User: A tyrosine on a strand, with a histidine nearby, marks the site I am studying on peptide methionine sulfoxide reductase from Alphaproteobacteria.

The target is: MSAPNAFLNAFFAIPKGSSTGRAHGRRYIVSRTEFSDGKSQKLVARALDGRDYISLNLYLTKRGSLLHPCEMPAEKVTEFVLDLAPDT

My starting minibinder is: SEQEIFNYIVEALKEDYLAGEITQKEFFRLLLTLLNGFPTDRNRQIVYDAVKQAGLDVDDFKIFIAENQ

How do they meet?

Expert: Every structure and binding effect here is computed, with nothing measured. The binder's first helix lies against target Tyr59, His68 and residues between them, while its second reaches target Ser36, Lys39, Ser40 and Tyr59. Each mutant is built on the template, meaning the best binder so far.

User: What does p.Ile9Lys do? Binder Ile9 rests against target Tyr59, Leu66 and His68.

Expert: Predicted binding is weaker, so the start remains the template. The mutant has no reliable placement, probably because a charged amine is costly to bury among those rings and a leucine.

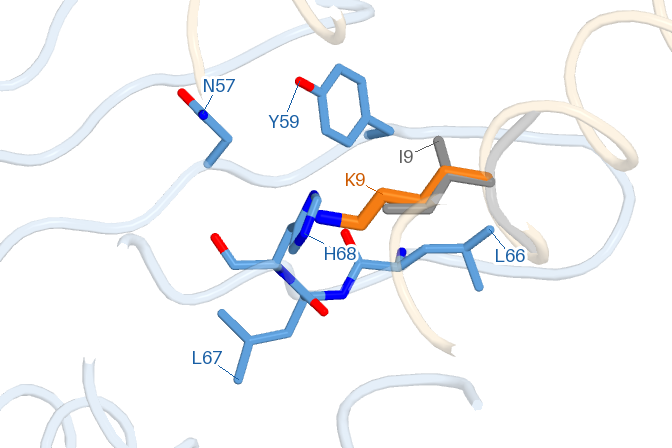
Binder p.Ile9Lys is overlaid on the earlier pose, with the old side chain gray, the new one orange, and target Tyr59, Leu66, His68 and their neighbors blue. Here and below, any dashes link polar atoms that lie close in one sampled model; some don't hold up in repeat predictions, and the text doesn't count them.

User: How about p.Leu30Asp with p.Leu34Met? On the second helix, Leu30 touches target Ser36, Lys39 and Ser40, and Leu34 touches target Tyr59.

Expert: The pair weakens predicted binding and is dropped. No dependable pose emerges. Putting a short, charged aspartate in a packed position is a plausible cause, though neither mutation is tested alone.

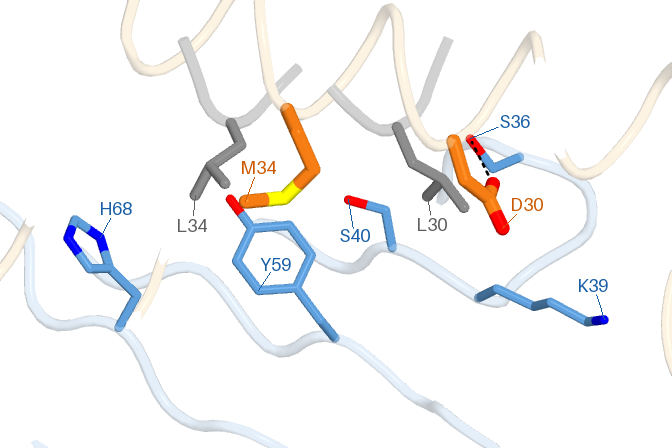
Binder p.Leu30Asp and p.Leu34Met appear with target Ser36, Lys39, Ser40, Tyr59 and His68.

User: And p.Ile46Val, at a third-helix position with no lasting target contact?

Expert: Predicted binding is essentially unchanged, and Ile46 stays. Valine makes no steady contact either, so the missing methyl group presumably matters little to the interface.

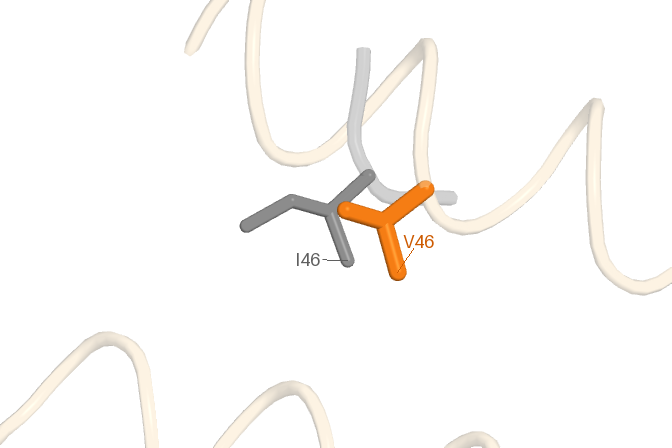
Binder p.Ile46Val is shown with no target residue near enough to draw.

User: What about p.Ile5Leu plus p.Leu34Ile? The old side chains meet target His68 and Tyr59, respectively.

Expert: The mutant is predicted to bind about as well as the template, which stands. Leu5 keeps target His68, and Ile34 touches both target rings. These isomers seem to offer much the same nonpolar surface.

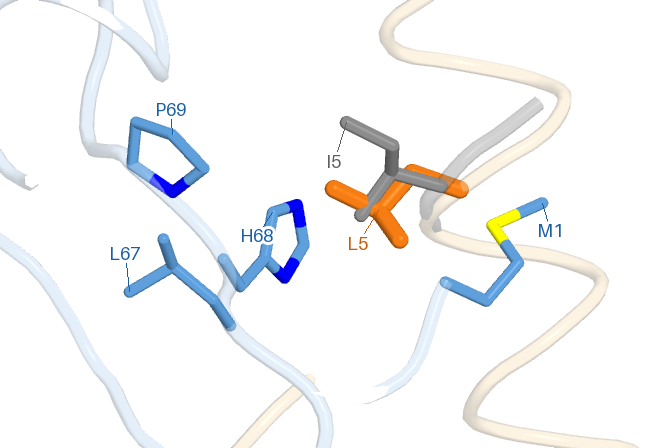
Binder p.Ile5Leu sits beside target Met1, Leu67, His68 and Pro69.

User: Suppose p.Ile5Glu comes with p.Ile9Leu. Both isoleucines touch target His68, and Ile9 also meets target Tyr59 and Leu66.

Expert: Binding is predicted to be weaker, so both isoleucines stay. The mutant cannot be placed with confidence. A carboxylate may suit position 5 poorly, or leucine may have the wrong shape for position 9; the pair cannot separate these explanations.

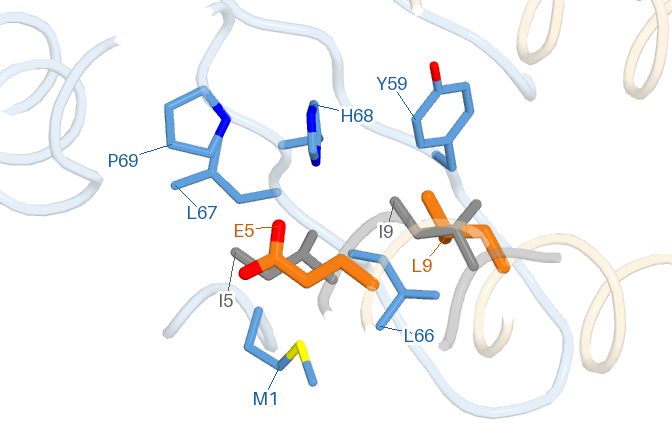
Binder p.Ile5Glu and p.Ile9Leu are drawn with target residues including Tyr59, Leu66 and His68.

User: Binder Tyr8 lies against target Met1, Arg63 and Leu66. What follows from p.Tyr8Glu?

Expert: There is little change in predicted binding, and the template keeps Tyr8. Glu8 gives up the packing but hydrogen-bonds to the backbone of target Met1. Either that compensates, or the ring contributes little to begin with.

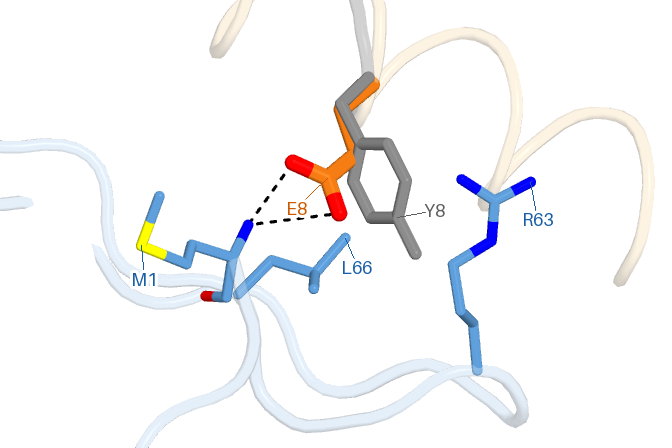
Binder p.Tyr8Glu is shown with target Met1, Arg63 and Leu66.

User: What if that tyrosine changes through p.Tyr8Met, alongside p.Arg29Gln? Arg29 only grazes target Ser36.

Expert: Predicted binding stays about level, and neither mutation is kept. Met8 touches only target Met1, Gln29 still brushes target Ser36, and binder Leu30 loses target Ser40. This again suggests that the ring at position 8 is dispensable.

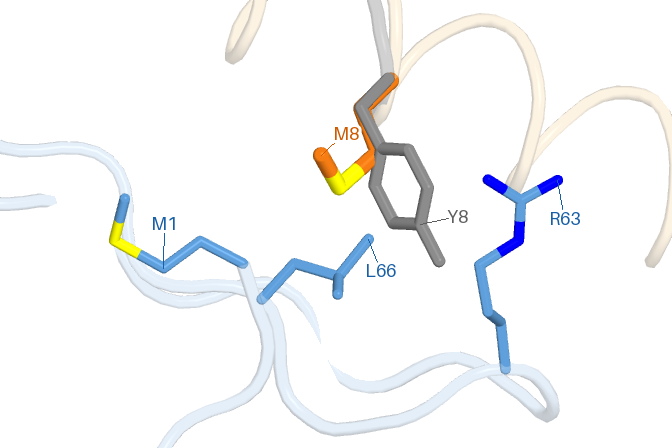
Binder p.Tyr8Met appears near target Met1, Arg63 and Leu66.

User: How does p.Ile5Arg fare, replacing the isoleucine against target His68?

Expert: Predicted binding is stronger, and this mutant becomes the template. Arg5 still touches target His68, adds target Met1 and hydrogen-bonds to the backbone of target Leu67. Its long stem probably preserves packing while its tip donates a bond that isoleucine, leucine and glutamate cannot.

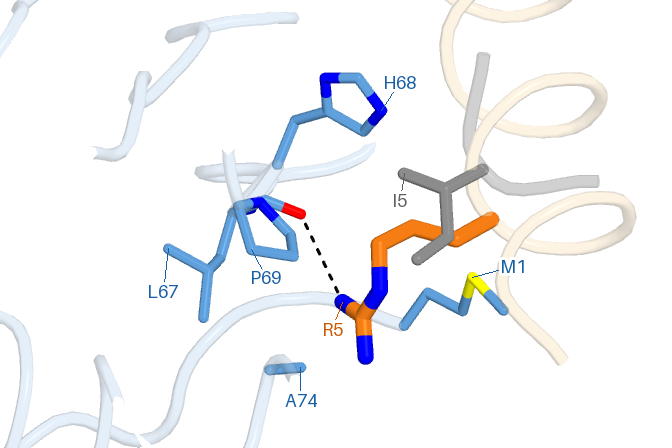
Binder p.Ile5Arg is drawn among target Met1, Leu67, His68, Pro69 and Ala74.

User: Consider p.Tyr8Trp with p.Glu15Tyr. Tyr8 contacts target Met1, Arg63 and Leu66, while Glu15 forms a salt bridge with that arginine.

Expert: This gives much weaker predicted binding, leaving the template as it is. There is no trustworthy pose to inspect. Since position 8 tolerates other replacements, removing the salt bridge is a reasonable suspect, but tryptophan's bulk could also be responsible.

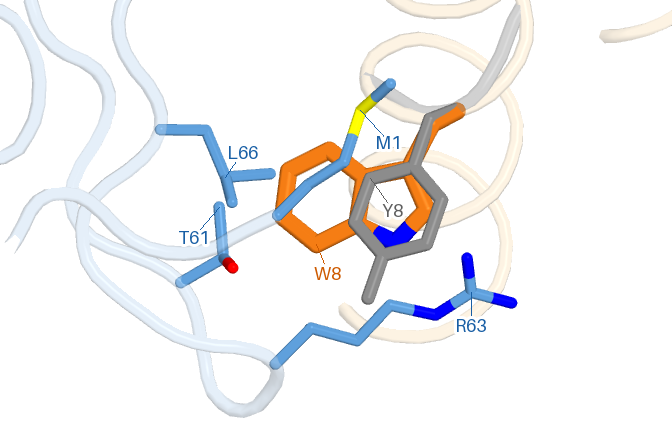
Binder p.Tyr8Trp is overlaid on the earlier pose, by target Met1, Thr61, Arg63 and Leu66.

User: What of p.Ala19Ser with p.Glu26Asn? Ala19 has no steady partner, and Glu26 forms a salt bridge with target Lys39 in this template.

Expert: Together they make predicted binding stronger, and both carry forward. Ser19 hydrogen-bonds to target Lys62, while Asn26 touches target Ser36 and bonds to target Asp37. Target Lys39 now meets binder Leu30 and forms a salt bridge with binder Glu21 in place of a backbone hydrogen bond. The new bonds may help, as may removing a negative charge near target Asp37, but the credit cannot be divided.

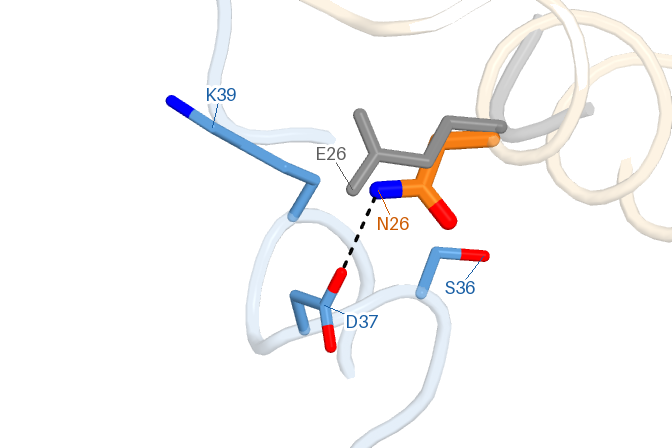
Binder p.Glu26Asn is shown with target Ser36, Asp37 and Lys39.

User: Binder Leu30 now touches target Ser36, Lys39, Ser40 and Tyr59. What happens with p.Leu30Met?

Expert: Predicted binding becomes much stronger, so Met30 joins the template. It has the same partners, which alone cannot explain the gain. Elsewhere, the backbones of binder Glu21 and Asn26 bond to target Lys39 and Ser36, respectively, and binder Arg29 meets target Phe35. Binder Ile22 and Thr33 lose their packing against target Lys39 and Tyr59. Flexible, unbranched methionine may let the helix settle more comfortably.

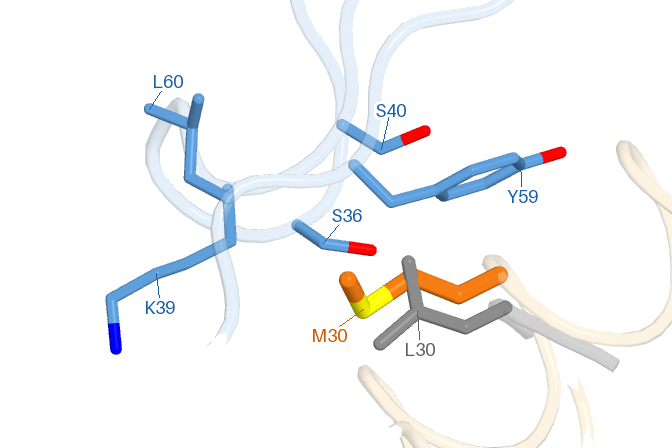
Binder p.Leu30Met appears with target Ser36, Lys39, Ser40, Tyr59 and Leu60.

User: And p.Asn26Leu with p.Arg29Tyr? Asn26 hydrogen-bonds to target Ser36 and Asp37, and Arg29 leans on target Phe35.

Expert: Predicted binding hardly moves, and the template holds. Leu26 touches target Ser36 without those bonds, Tyr29 keeps target Phe35, and binder Ile22 regains target Lys39. Packing may offset the lost bonds, or they may be worth little.

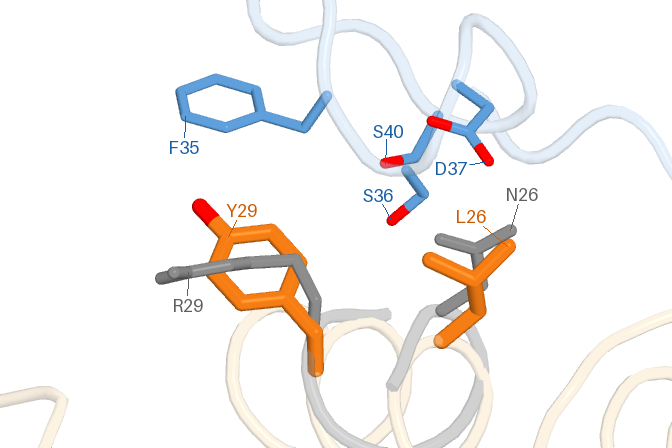
Binder p.Asn26Leu and p.Arg29Tyr are drawn with target Phe35, Ser36, Asp37 and Ser40.

User: What about p.Glu2Asn with p.Asp16Gln? Glu2 skims target Pro69 and Glu71. Asp16 fits against target Thr61 and Lys62 and hydrogen-bonds to that lysine's backbone.

Expert: The mutant's predicted binding is far weaker, and it is set aside. Its position on the target is uncertain. Asp16 has the closer contacts, so its loss is the likelier cause, though this pair does not prove it.

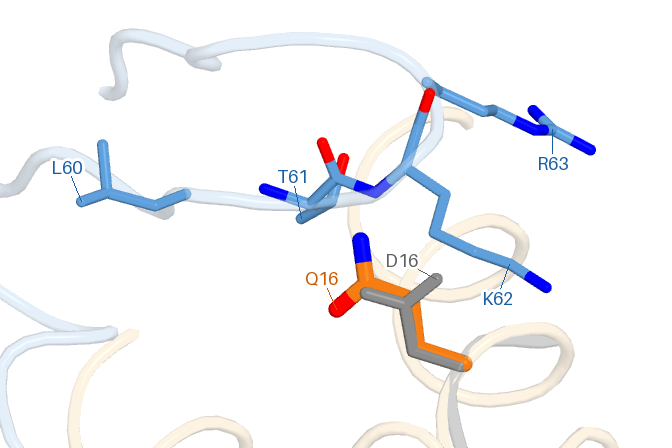
Binder p.Asp16Gln is overlaid on the earlier pose, beside target Leu60, Thr61, Lys62 and Arg63.

User: What does p.Asp16Asn alone do at that same contact with target Thr61 and Lys62?

Expert: Predicted binding is much weaker here too, so Asp16 stays. Asn16 retains target Thr61 and the backbone bond but stops packing against target Lys62. Binder Ser19 also loses its bond to that lysine, binder Glu21 its salt bridge to target Lys39, and binder Thr33 its backbone bond to target Asn57. With size nearly unchanged, aspartate's negative charge is probably what secures this region.

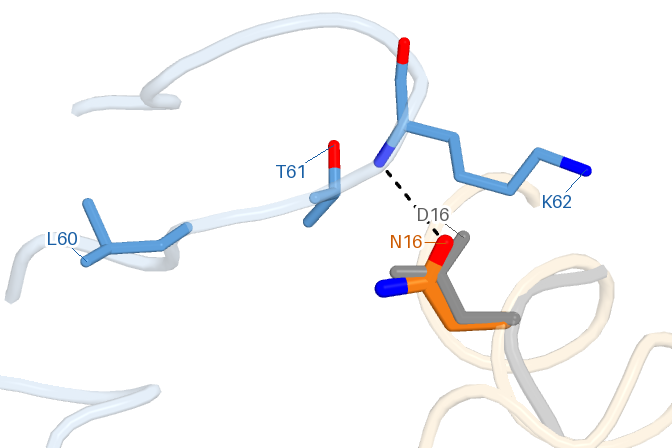
Binder p.Asp16Asn is shown with target Leu60, Thr61 and Lys62.

User: How do p.Arg29His and p.Leu34Met do together? Arg29 touches target Phe35. Leu34 touches target Tyr59 and His68, and its backbone bonds to that tyrosine.

Expert: Stronger predicted binding makes this the new template. His29 keeps target Phe35, while Met34 touches both rings, its backbone now bonding to target His68. Binder Phe6 replaces Arg5 against that histidine, and binder Pro39 reaches target Glu71. Binder Asn26 exchanges its earlier bonds for a side-chain bond to target Ser36. Either mutation could be improving the fit. Methionine's acceptability here also hints that Asp30 is the problem in their earlier pairing.

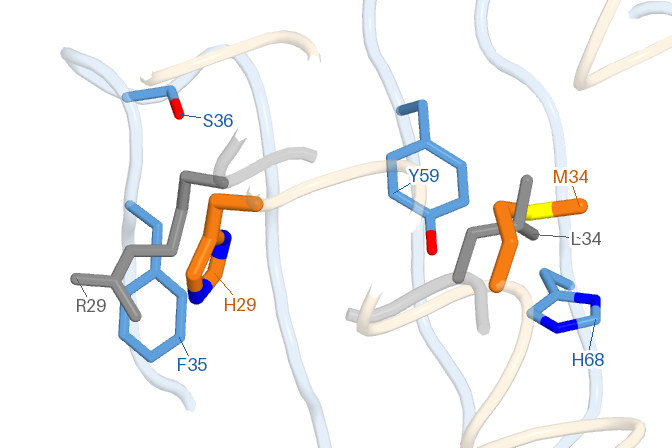
Binder p.Arg29His and p.Leu34Met appear with target Phe35, Ser36, Tyr59 and His68.

User: Suppose p.Asp16Asn is paired with p.Glu21Ile. Asp16 meets target Thr61 and Lys62. Glu21, in a binder loop, touches target Lys62 and holds target Lys39 through a salt bridge and a backbone bond.

Expert: Binding is predicted to be far weaker, and neither is adopted. The binder shifts, with Asn16 bonding to the backbone of target Leu48 and Ile21 touching target Asp49. Binder Met34 loses its bond to target His68, and binder Pro39 leaves target Glu71. Removing both acids probably releases the binder from the target's lysines.

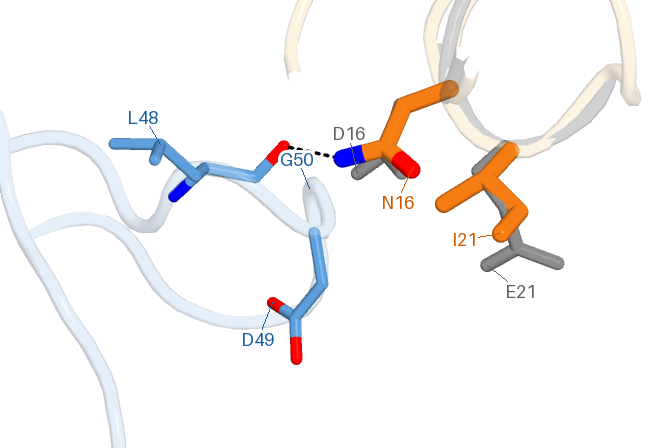
Binder p.Asp16Asn and p.Glu21Ile are shown near target Leu48, Asp49 and Gly50, with the old binder overlaid on the new pose.

User: What if those acids facing target Lys39 and Lys62 undergo p.Asp16Lys and p.Glu21Asp?

Expert: The template stays, because predicted binding is much weaker. No convincing pose is found. Lys16 would bring a positive charge toward target Lys62, and Asp21 may be too short to reach target Lys39; either could contribute.

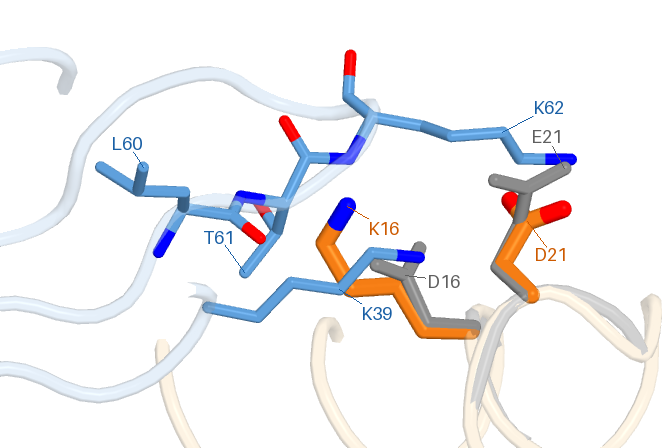
Binder p.Asp16Lys and p.Glu21Asp are overlaid on the earlier pose, with target Lys39, Leu60, Thr61 and Lys62.

User: Which design ranks highest overall?

Expert: It carries p.Ile5Arg, p.Ala19Ser, p.Glu26Asn, p.Arg29His, p.Leu30Met and p.Leu34Met. Its predicted binding is much stronger than the start's, and its interface is modelled with confidence.

Its sequence is: SEQERFNYIVEALKEDYLSGEITQKNFFHMLLTMLNGFPTDRNRQIVYDAVKQAGLDVDDFKIFIAENQ

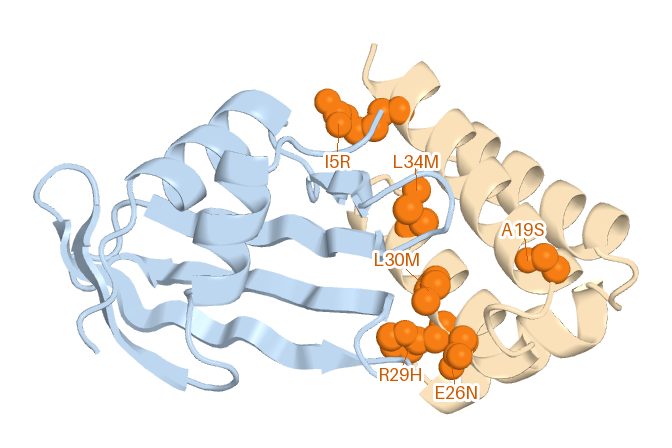
The whole final complex shows the target in pale blue and the binder in pale orange, with side chains that differ from the start as orange spheres.

User: What does this target want from a binder?

Expert: The predictions favor nonpolar packing around target Tyr59 and His68, supplied by binder Ile9, Met30 and Met34, with Phe6 and Leu13 alongside. Methionine at position 30 and arginine at position 5, which reaches the backbone of target Leu67, each strengthen predicted binding as single mutations.

Beside that patch, they favor acids facing the target's basic residues. Binder Asp16, by target Lys62, has the clearest support, since even asparagine is a poor substitute. Binder Glu15 and Glu21 pair with target Arg63 and Lys39, though neither is changed alone. The evidence for binder Ser19, neutral Asn26, His29 and Met34 likewise comes from paired mutations.

Binder positions 8 and 29 allow some variety, and valine at 46 makes little difference. The predictions argue against lysine at position 9 and against replacing Asp16, and, less directly, against acids at 5 or 30 and the loss of either glutamate's salt bridge.